Sequence variants of a minibinder against the thioesterase FadM

The target is the long-chain acyl-CoA thioesterase FadM from Bacillota.

Target sequence: MEASLEIIVRSTEIDVNGHVNNAKYLEYLEWGREEWYEQAQLPYDKFLEMNIQTVTVNINVNYRKECLQNDRLTITTRPEKIGRTSYVLKQEIHNQRGELVADALVTSVAMDSKERTSRPVPNELAALFS

Starting binder sequence: SYNFNFNPAEYLGNADLPDFDAQFKGLTWDKLEAGFEKAHRIFETRFPAGELSEKELEDFEAFKVAYAQFLAQ

All structures here are computer models, and every effect on binding is predicted from them rather than measured.

1. Mutating binder proline 8 to leucine gives a large predicted gain over the starting design. Both residues, in the first helix, rest against target Val57, but leucine also forms a backbone hydrogen bond with it. Proline has no amide hydrogen to donate, so the likely benefit is an extension of the pairing between the binder's opening strand and the target's strand. Elsewhere, binder Leu27 gains contact with target Val109 and Met111. This design becomes the current lead.

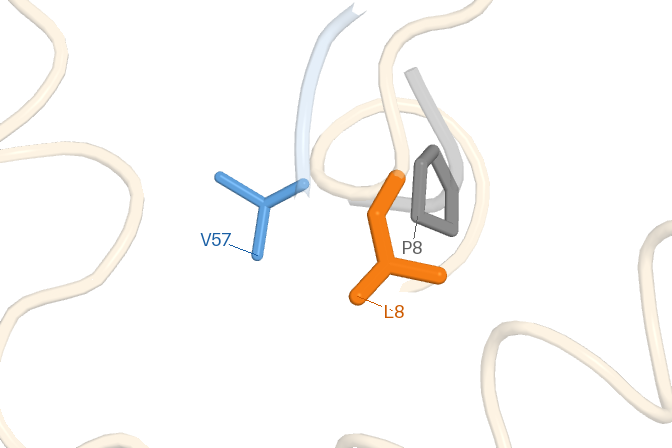
Proline 8 to leucine beside target Val57, with the old side chain in gray, the new one in orange and the target in blue. Here and below, any dashes link polar atoms that lie close in one sampled model; a bond that most other predictions lack is treated as absent in the text.

2. With phenylalanine 6 to glutamate and aspartate 21 to serine, predicted binding is far weaker. In the current lead, the backbone of binder Phe6 pairs with target Ile59, while Asp21, in the binder's second helix, hydrogen bonds to the target backbone from Arg84 to Ser86. Serine lacks aspartate's reach and charge, and glutamate puts a charge in place of a nonpolar ring. Either could be responsible, but the variant cannot be placed reliably on the target.

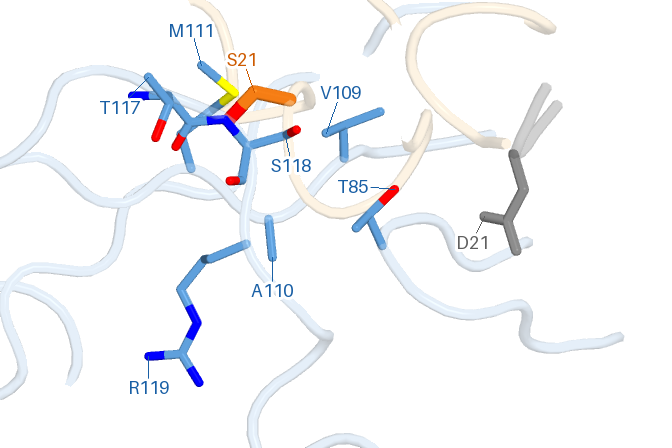
Aspartate 21 to serine, overlaid on the earlier design's pose, with target residues including Thr85, Val109, Met111 and Ser118.

3. Aspartate 21 to tyrosine, together with glutamate 61 to tryptophan, lowers predicted affinity. The tyrosine lies against target Ile82 and Gly83 and bonds to the Ile82 backbone, giving up the hydrogen bonds to Arg84, Thr85 and Ser86. Binder position 61 only grazes target Ala23 in either form. The loss therefore probably arises at position 21, where a compact carboxylate seems better suited to the loop's backbone amides than a bulky ring.

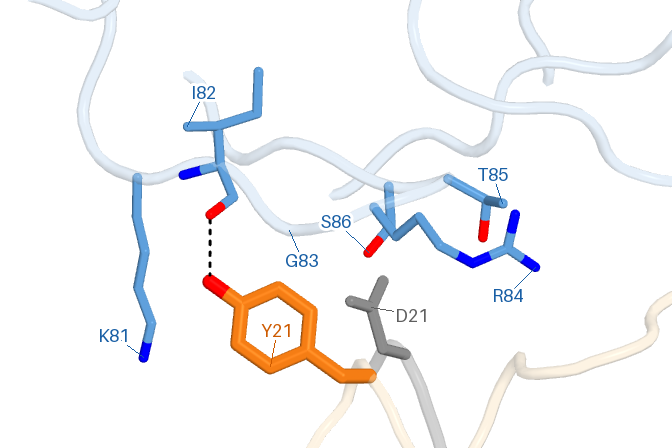
Aspartate 21 to tyrosine beside the target segment from Lys81 to Ser86.

4. Phenylalanine 6 to leucine is paired with valine 65 to tyrosine, and computed binding goes down. Binder Leu6 still pairs with target Ile59 but loses a backbone hydrogen bond to Asn58. In the binder's fourth helix, Val65 sits against target Ala23 and Leu26, whereas tyrosine meets Leu26 and Glu27 and bonds to Glu30. Binder Phe4 and Phe70 both lose nonpolar contacts, so the larger ring may unsettle nearby packing, although neither mutation is tested alone.

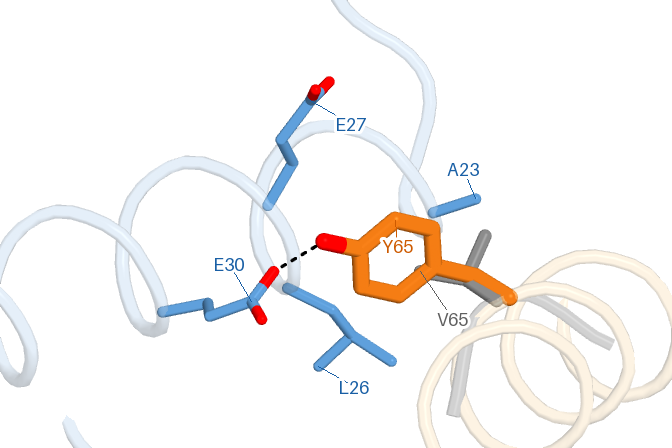
Valine 65 to tyrosine with target Ala23, Leu26, Glu27 and Glu30.

5. The single mutation of phenylalanine 4 to tyrosine brings a predicted loss. This residue of the binder's strand keeps its backbone pairing with target Val61 and its contacts with Leu26 and Tyr63, but no longer touches Ile59. The only chemical difference is a hydroxyl group, which finds no hydrogen bond partner on the target. Such a group is costly to take out of water, and this largely nonpolar site apparently prefers the plain ring.

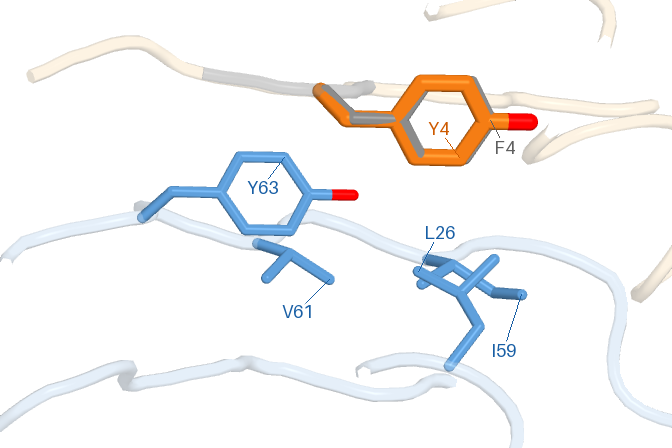
Phenylalanine 4 to tyrosine among target Leu26, Ile59, Val61 and Tyr63.

6. A design combining alanine 62 to asparagine with alanine 66 to leucine is predicted to bind more tightly. Both sites lie in the binder's fourth helix. Binder Asn62 keeps alanine's contact with target Leu26, adds Ala23 and hydrogen bonds to Tyr63. Binder Leu66 reaches target Thr56, where alanine had only brushed Ile59. The longer side chains plausibly fill space left open by the alanines, though their separate contributions are unknown. Both mutations pass into the current lead.

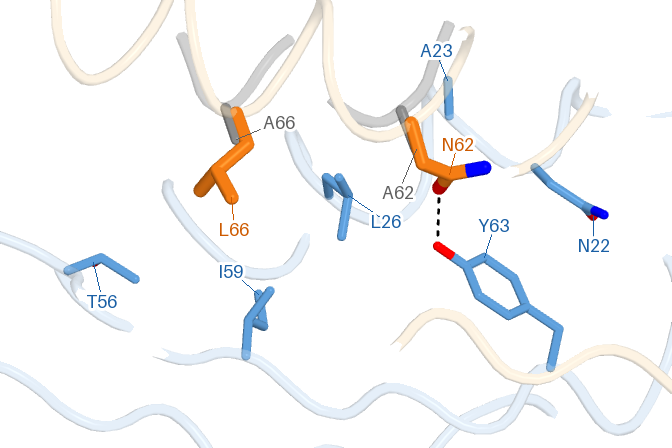
Alanine 62 to asparagine and alanine 66 to leucine, with target Asn22, Ala23, Leu26, Thr56, Ile59 and Tyr63.

7. Leucine 8 to valine with glutamate 33 to aspartate leaves predicted binding about the same. Valine preserves both the backbone hydrogen bond and the packing with target Val57, which supports the idea that an available backbone amide matters more here than leucine's exact shape. Binder position 33, in the third helix, goes from a marginal contact with target Arg116 to no lasting contact. Neither mutation is kept.

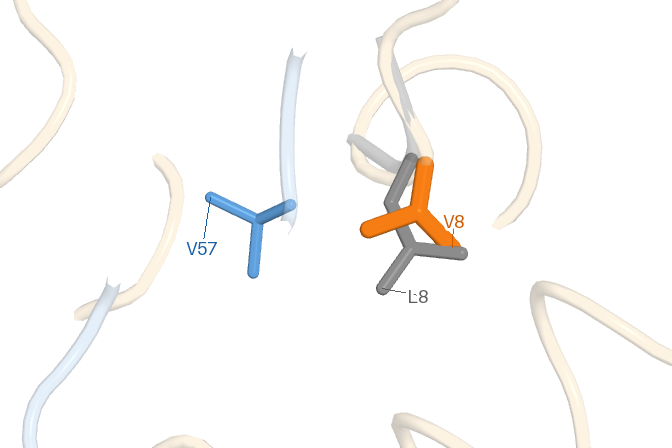
Leucine 8 to valine next to target Val57.

8. When phenylalanine 20 to tryptophan accompanies asparagine 62 to alanine, predicted affinity is essentially unchanged. In the binder's second helix, tryptophan stays against target Asn58 and Thr107, leaves Val88 and adds a hydrogen bond to Thr107. Binder Ala62 forfeits the bond to target Tyr63. A gain at one site may offset a loss at the other, or both may matter little. The current lead stands.

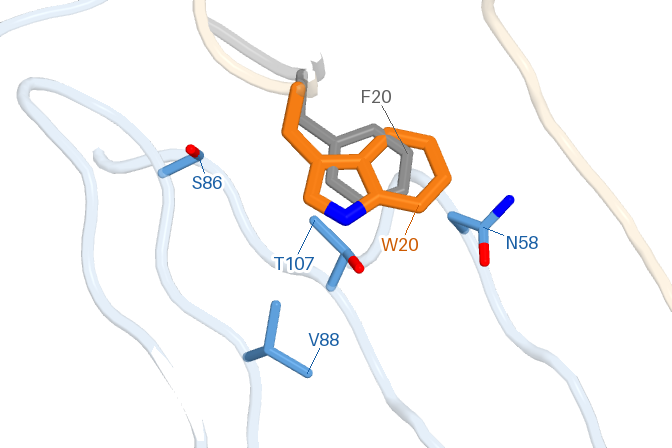
Phenylalanine 20 to tryptophan with target Asn58, Ser86, Val88 and Thr107.

9. Leucine 8 to proline and tryptophan 29 to serine together cause a large predicted loss. No dependable bound arrangement emerges, so any explanation rests on the current lead. There, binder Trp29 in the third helix spreads across target Gln53, Val55, Met111 and Arg116, a surface that serine is too small to cover. Proline should also remove the backbone bond to target Val57. Given design 1, proline could explain much of the loss, leaving the tryptophan's share uncertain.

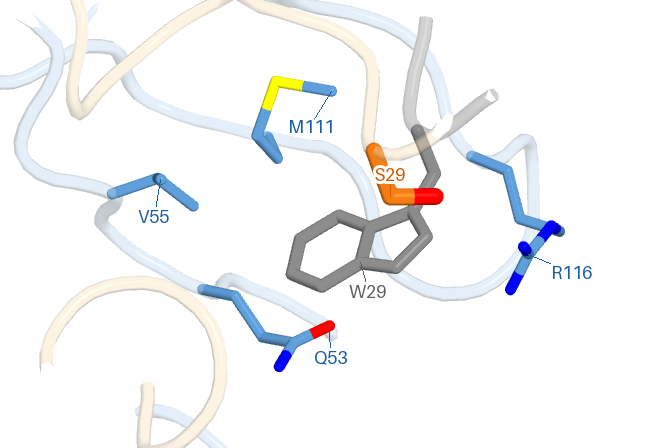
Tryptophan 29 to serine, overlaid on the earlier design's pose, with target Gln53, Val55, Met111 and Arg116.

10. With leucine 27 to valine, proline 48 to glutamate and glutamate 58 to arginine, computed binding goes up. Val27, in a binder loop, loses target Val109 but keeps Met111 and the backbone pairing with Ser118, and both it and binder Gly26 gain backbone hydrogen bonds to that serine. Binder Arg58 stays against target Asn22, now bonding through its backbone, and binder Asn62 gains a bond to the same residue. Binder position 48 has no persistent target contact in either form. A better seated loop and fourth helix may explain the gain, but no single mutation can be credited. All three enter the current lead.

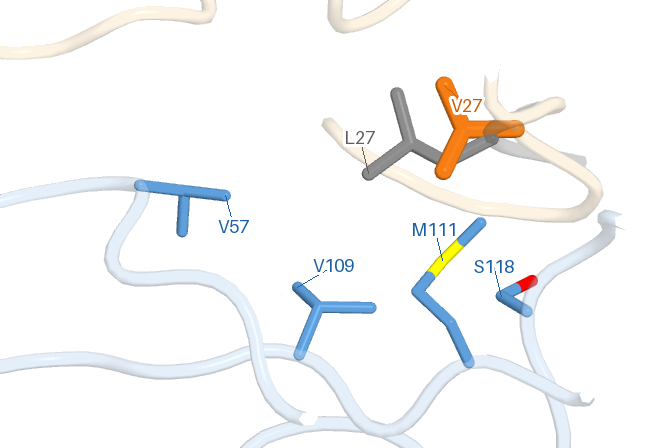
Leucine 27 to valine with target Val57, Val109, Met111 and Ser118.

11. Aspartate 21 to proline, on its own, weakens predicted binding. The aspartate bonds to the backbone of target Arg84, Thr85 and Ser86 and to the hydroxyls of the latter two, whereas proline makes only a glancing contact with Ser86. Loss of this network is the likely cause, as in design 3, although proline may also distort the binder's second helix.

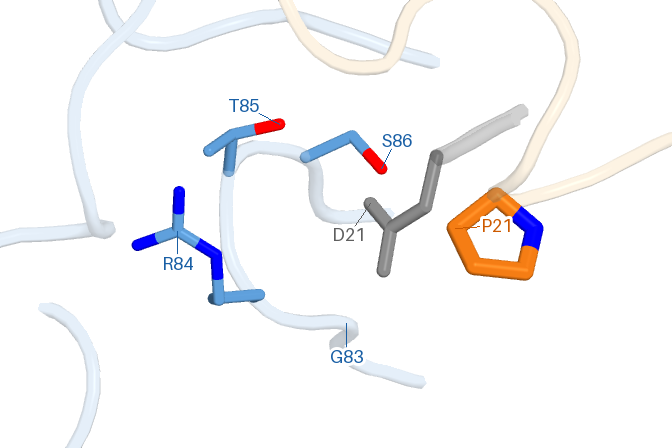
Aspartate 21 to proline beside target Gly83, Arg84, Thr85 and Ser86.

12. Asparagine 7 to aspartate, leucine 8 to phenylalanine and valine 27 to leucine yield a design predicted to bind more weakly. Binder position 7 remains at the fringe of the interface, and Phe8 keeps leucine's interactions with target Val57. Binder Leu27 holds its bonds to target Ser118 but lacks valine's contact with Met111, while binder Phe6 and Phe20 lose interactions with target Asn58. Other contacts form, however, and these scattered shifts do not identify a cause.

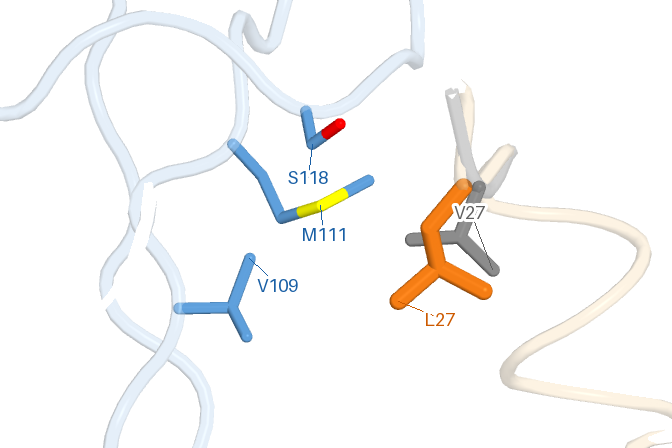
Valine 27 to leucine with target Val109, Met111 and Ser118.

13. After asparagine 3 to glutamine and asparagine 5 to histidine, computed binding holds roughly steady. Binder Gln3 retains a hydrogen bond to target Asn62 but drops those to Asn60 and Val61. Binder His5 leans on target Asn60 as asparagine did, and binder Asn7 gains a bond to target Asn58. Polar side chains along this strand seem able to trade partners cheaply, perhaps because water competes for the same groups. The current lead is retained.

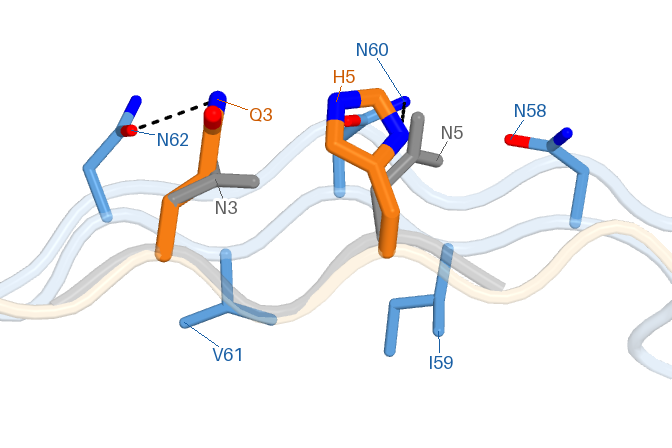
Asparagine 3 to glutamine and asparagine 5 to histidine along the target strand from Asn58 to Asn62.

14. Asparagine 3 to histidine, asparagine 5 to serine and valine 27 to threonine make no clear difference to predicted affinity. Binder His3 reproduces the hydrogen bonds to target Asn60, Val61 and Asn62, and binder Ser5 adds one to Asn60. Threonine, similar to valine in shape but more polar, keeps the backbone pairing with target Ser118 while losing the additional bond to it and the Met111 contact. Small gains and losses may balance, and none of the mutations is carried forward.

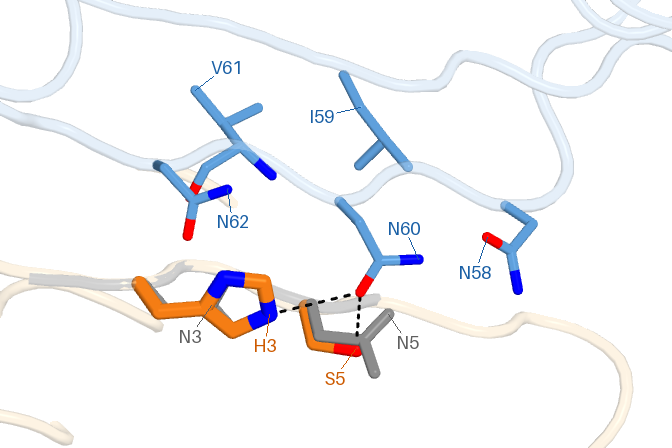
Asparagine 3 to histidine and asparagine 5 to serine with target residues Asn58 to Asn62.

15. On combining aspartate 21 to leucine, leucine 66 to arginine and glutamine 73 to tyrosine, predicted affinity decreases sharply. The modelled complex is too uncertain for new contacts to be read. Leucine's side chain cannot make aspartate's hydrogen bonds, and arginine brings a charge to where binder Leu66 now meets the nonpolar target residues Leu26 and Ile59. Tyrosine may also disturb the bond from binder Gln73 to the backbone of target Thr54. Any of these could contribute.

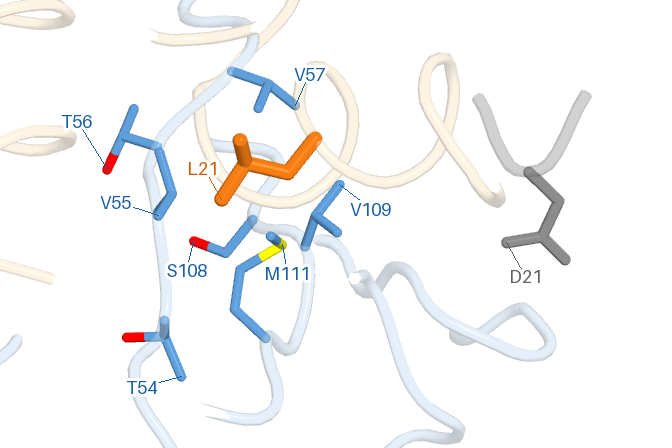
Aspartate 21 to leucine, overlaid on the earlier design's pose, with target Thr54 to Val57, Ser108, Val109 and Met111.

16. Leucine 8 to arginine, lysine 25 to threonine and valine 65 to tyrosine produce a predicted loss. Each new side chain finds a hydrogen bond on the target: arginine with the Thr56 backbone, threonine with Arg84 and tyrosine with Glu30. Meanwhile, binder Phe4 parts from target Ile59, and binder Leu32 from target Val55. As in design 4, tyrosine at position 65 coincides with lost nonpolar packing elsewhere, for which added polar bonds apparently do not compensate.

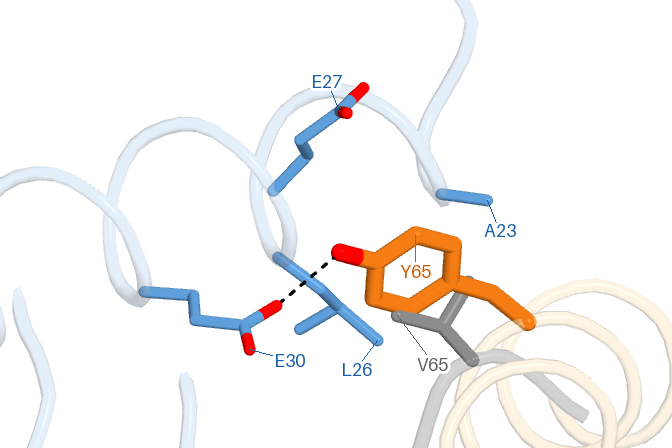
Valine 65 to tyrosine beside target Ala23, Leu26, Glu27 and Glu30.

17. With phenylalanine 4 to leucine, asparagine 7 to tryptophan and phenylalanine 24 to tryptophan, predicted binding is weaker. Binder Leu4 touches target Leu26 and Val61 but misses Ile59. Binder Trp7 settles against target Asn58, and binder Trp24 keeps target Val57 and Val109 while adding a backbone bond to Ser118. The missing Ile59 contact echoes design 5 and makes position 4 a plausible cause, though the bulky tryptophans may also shift their neighbors.

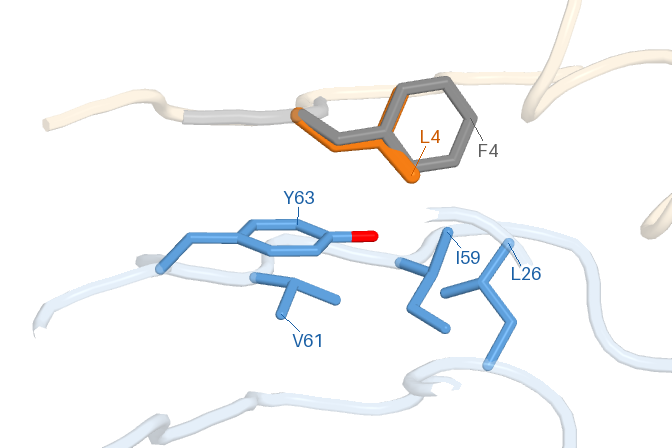
Phenylalanine 4 to leucine among target Leu26, Ile59, Val61 and Tyr63.

Design 10 is the best overall and is predicted to bind far more tightly than the start. It carries proline 8 to leucine, leucine 27 to valine, proline 48 to glutamate, glutamate 58 to arginine, alanine 62 to asparagine and alanine 66 to leucine.

Final binder sequence: SYNFNFNLAEYLGNADLPDFDAQFKGVTWDKLEAGFEKAHRIFETRFEAGELSEKELRDFENFKVLYAQFLAQ

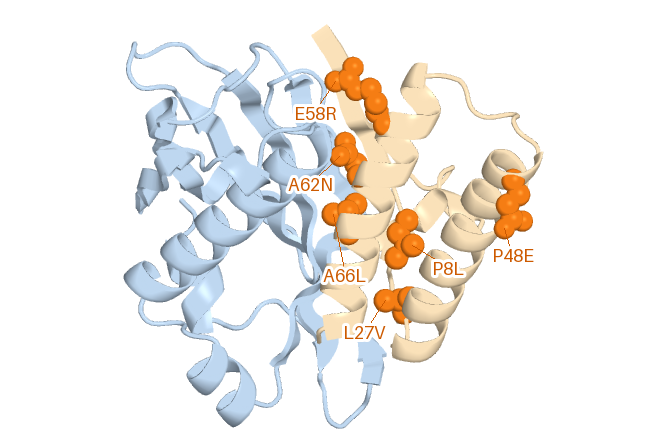
The whole final complex, with the target in pale blue, the binder in pale orange and the side chains that differ from the start as orange spheres.

Against FadM, the predictions favor a binder that pairs its backbone with the target strand from Val57 to Tyr63. Binder position 8 is best served by a residue with an amide hydrogen, such as leucine or valine, and position 4 by phenylalanine lying against target Leu26 and Ile59. Binder positions 3 and 5 accept several polar side chains. At binder position 21, aspartate is preferred for its hydrogen bonds to target Arg84, Thr85 and Ser86, and every design that replaces it has weaker predicted binding.

The best models also cover target Val55, Val57, Val109 and Met111 with nonpolar side chains at binder positions 24, 27, 29 and 32, while the binder's loop backbone bonds to target Ser118. In the fourth helix they favor compact Val65 and the combination of polar Asn62 with aliphatic Leu66, all facing target Leu26, although this evidence comes from grouped mutations. The predictions argue against proline at binder position 8 or 21 and tyrosine at 4, and less certainly against a small residue at 29, tyrosine at 65 or a charge at 6 or 66. Extra hydrogen bonds appear to be a poor exchange for established nonpolar packing.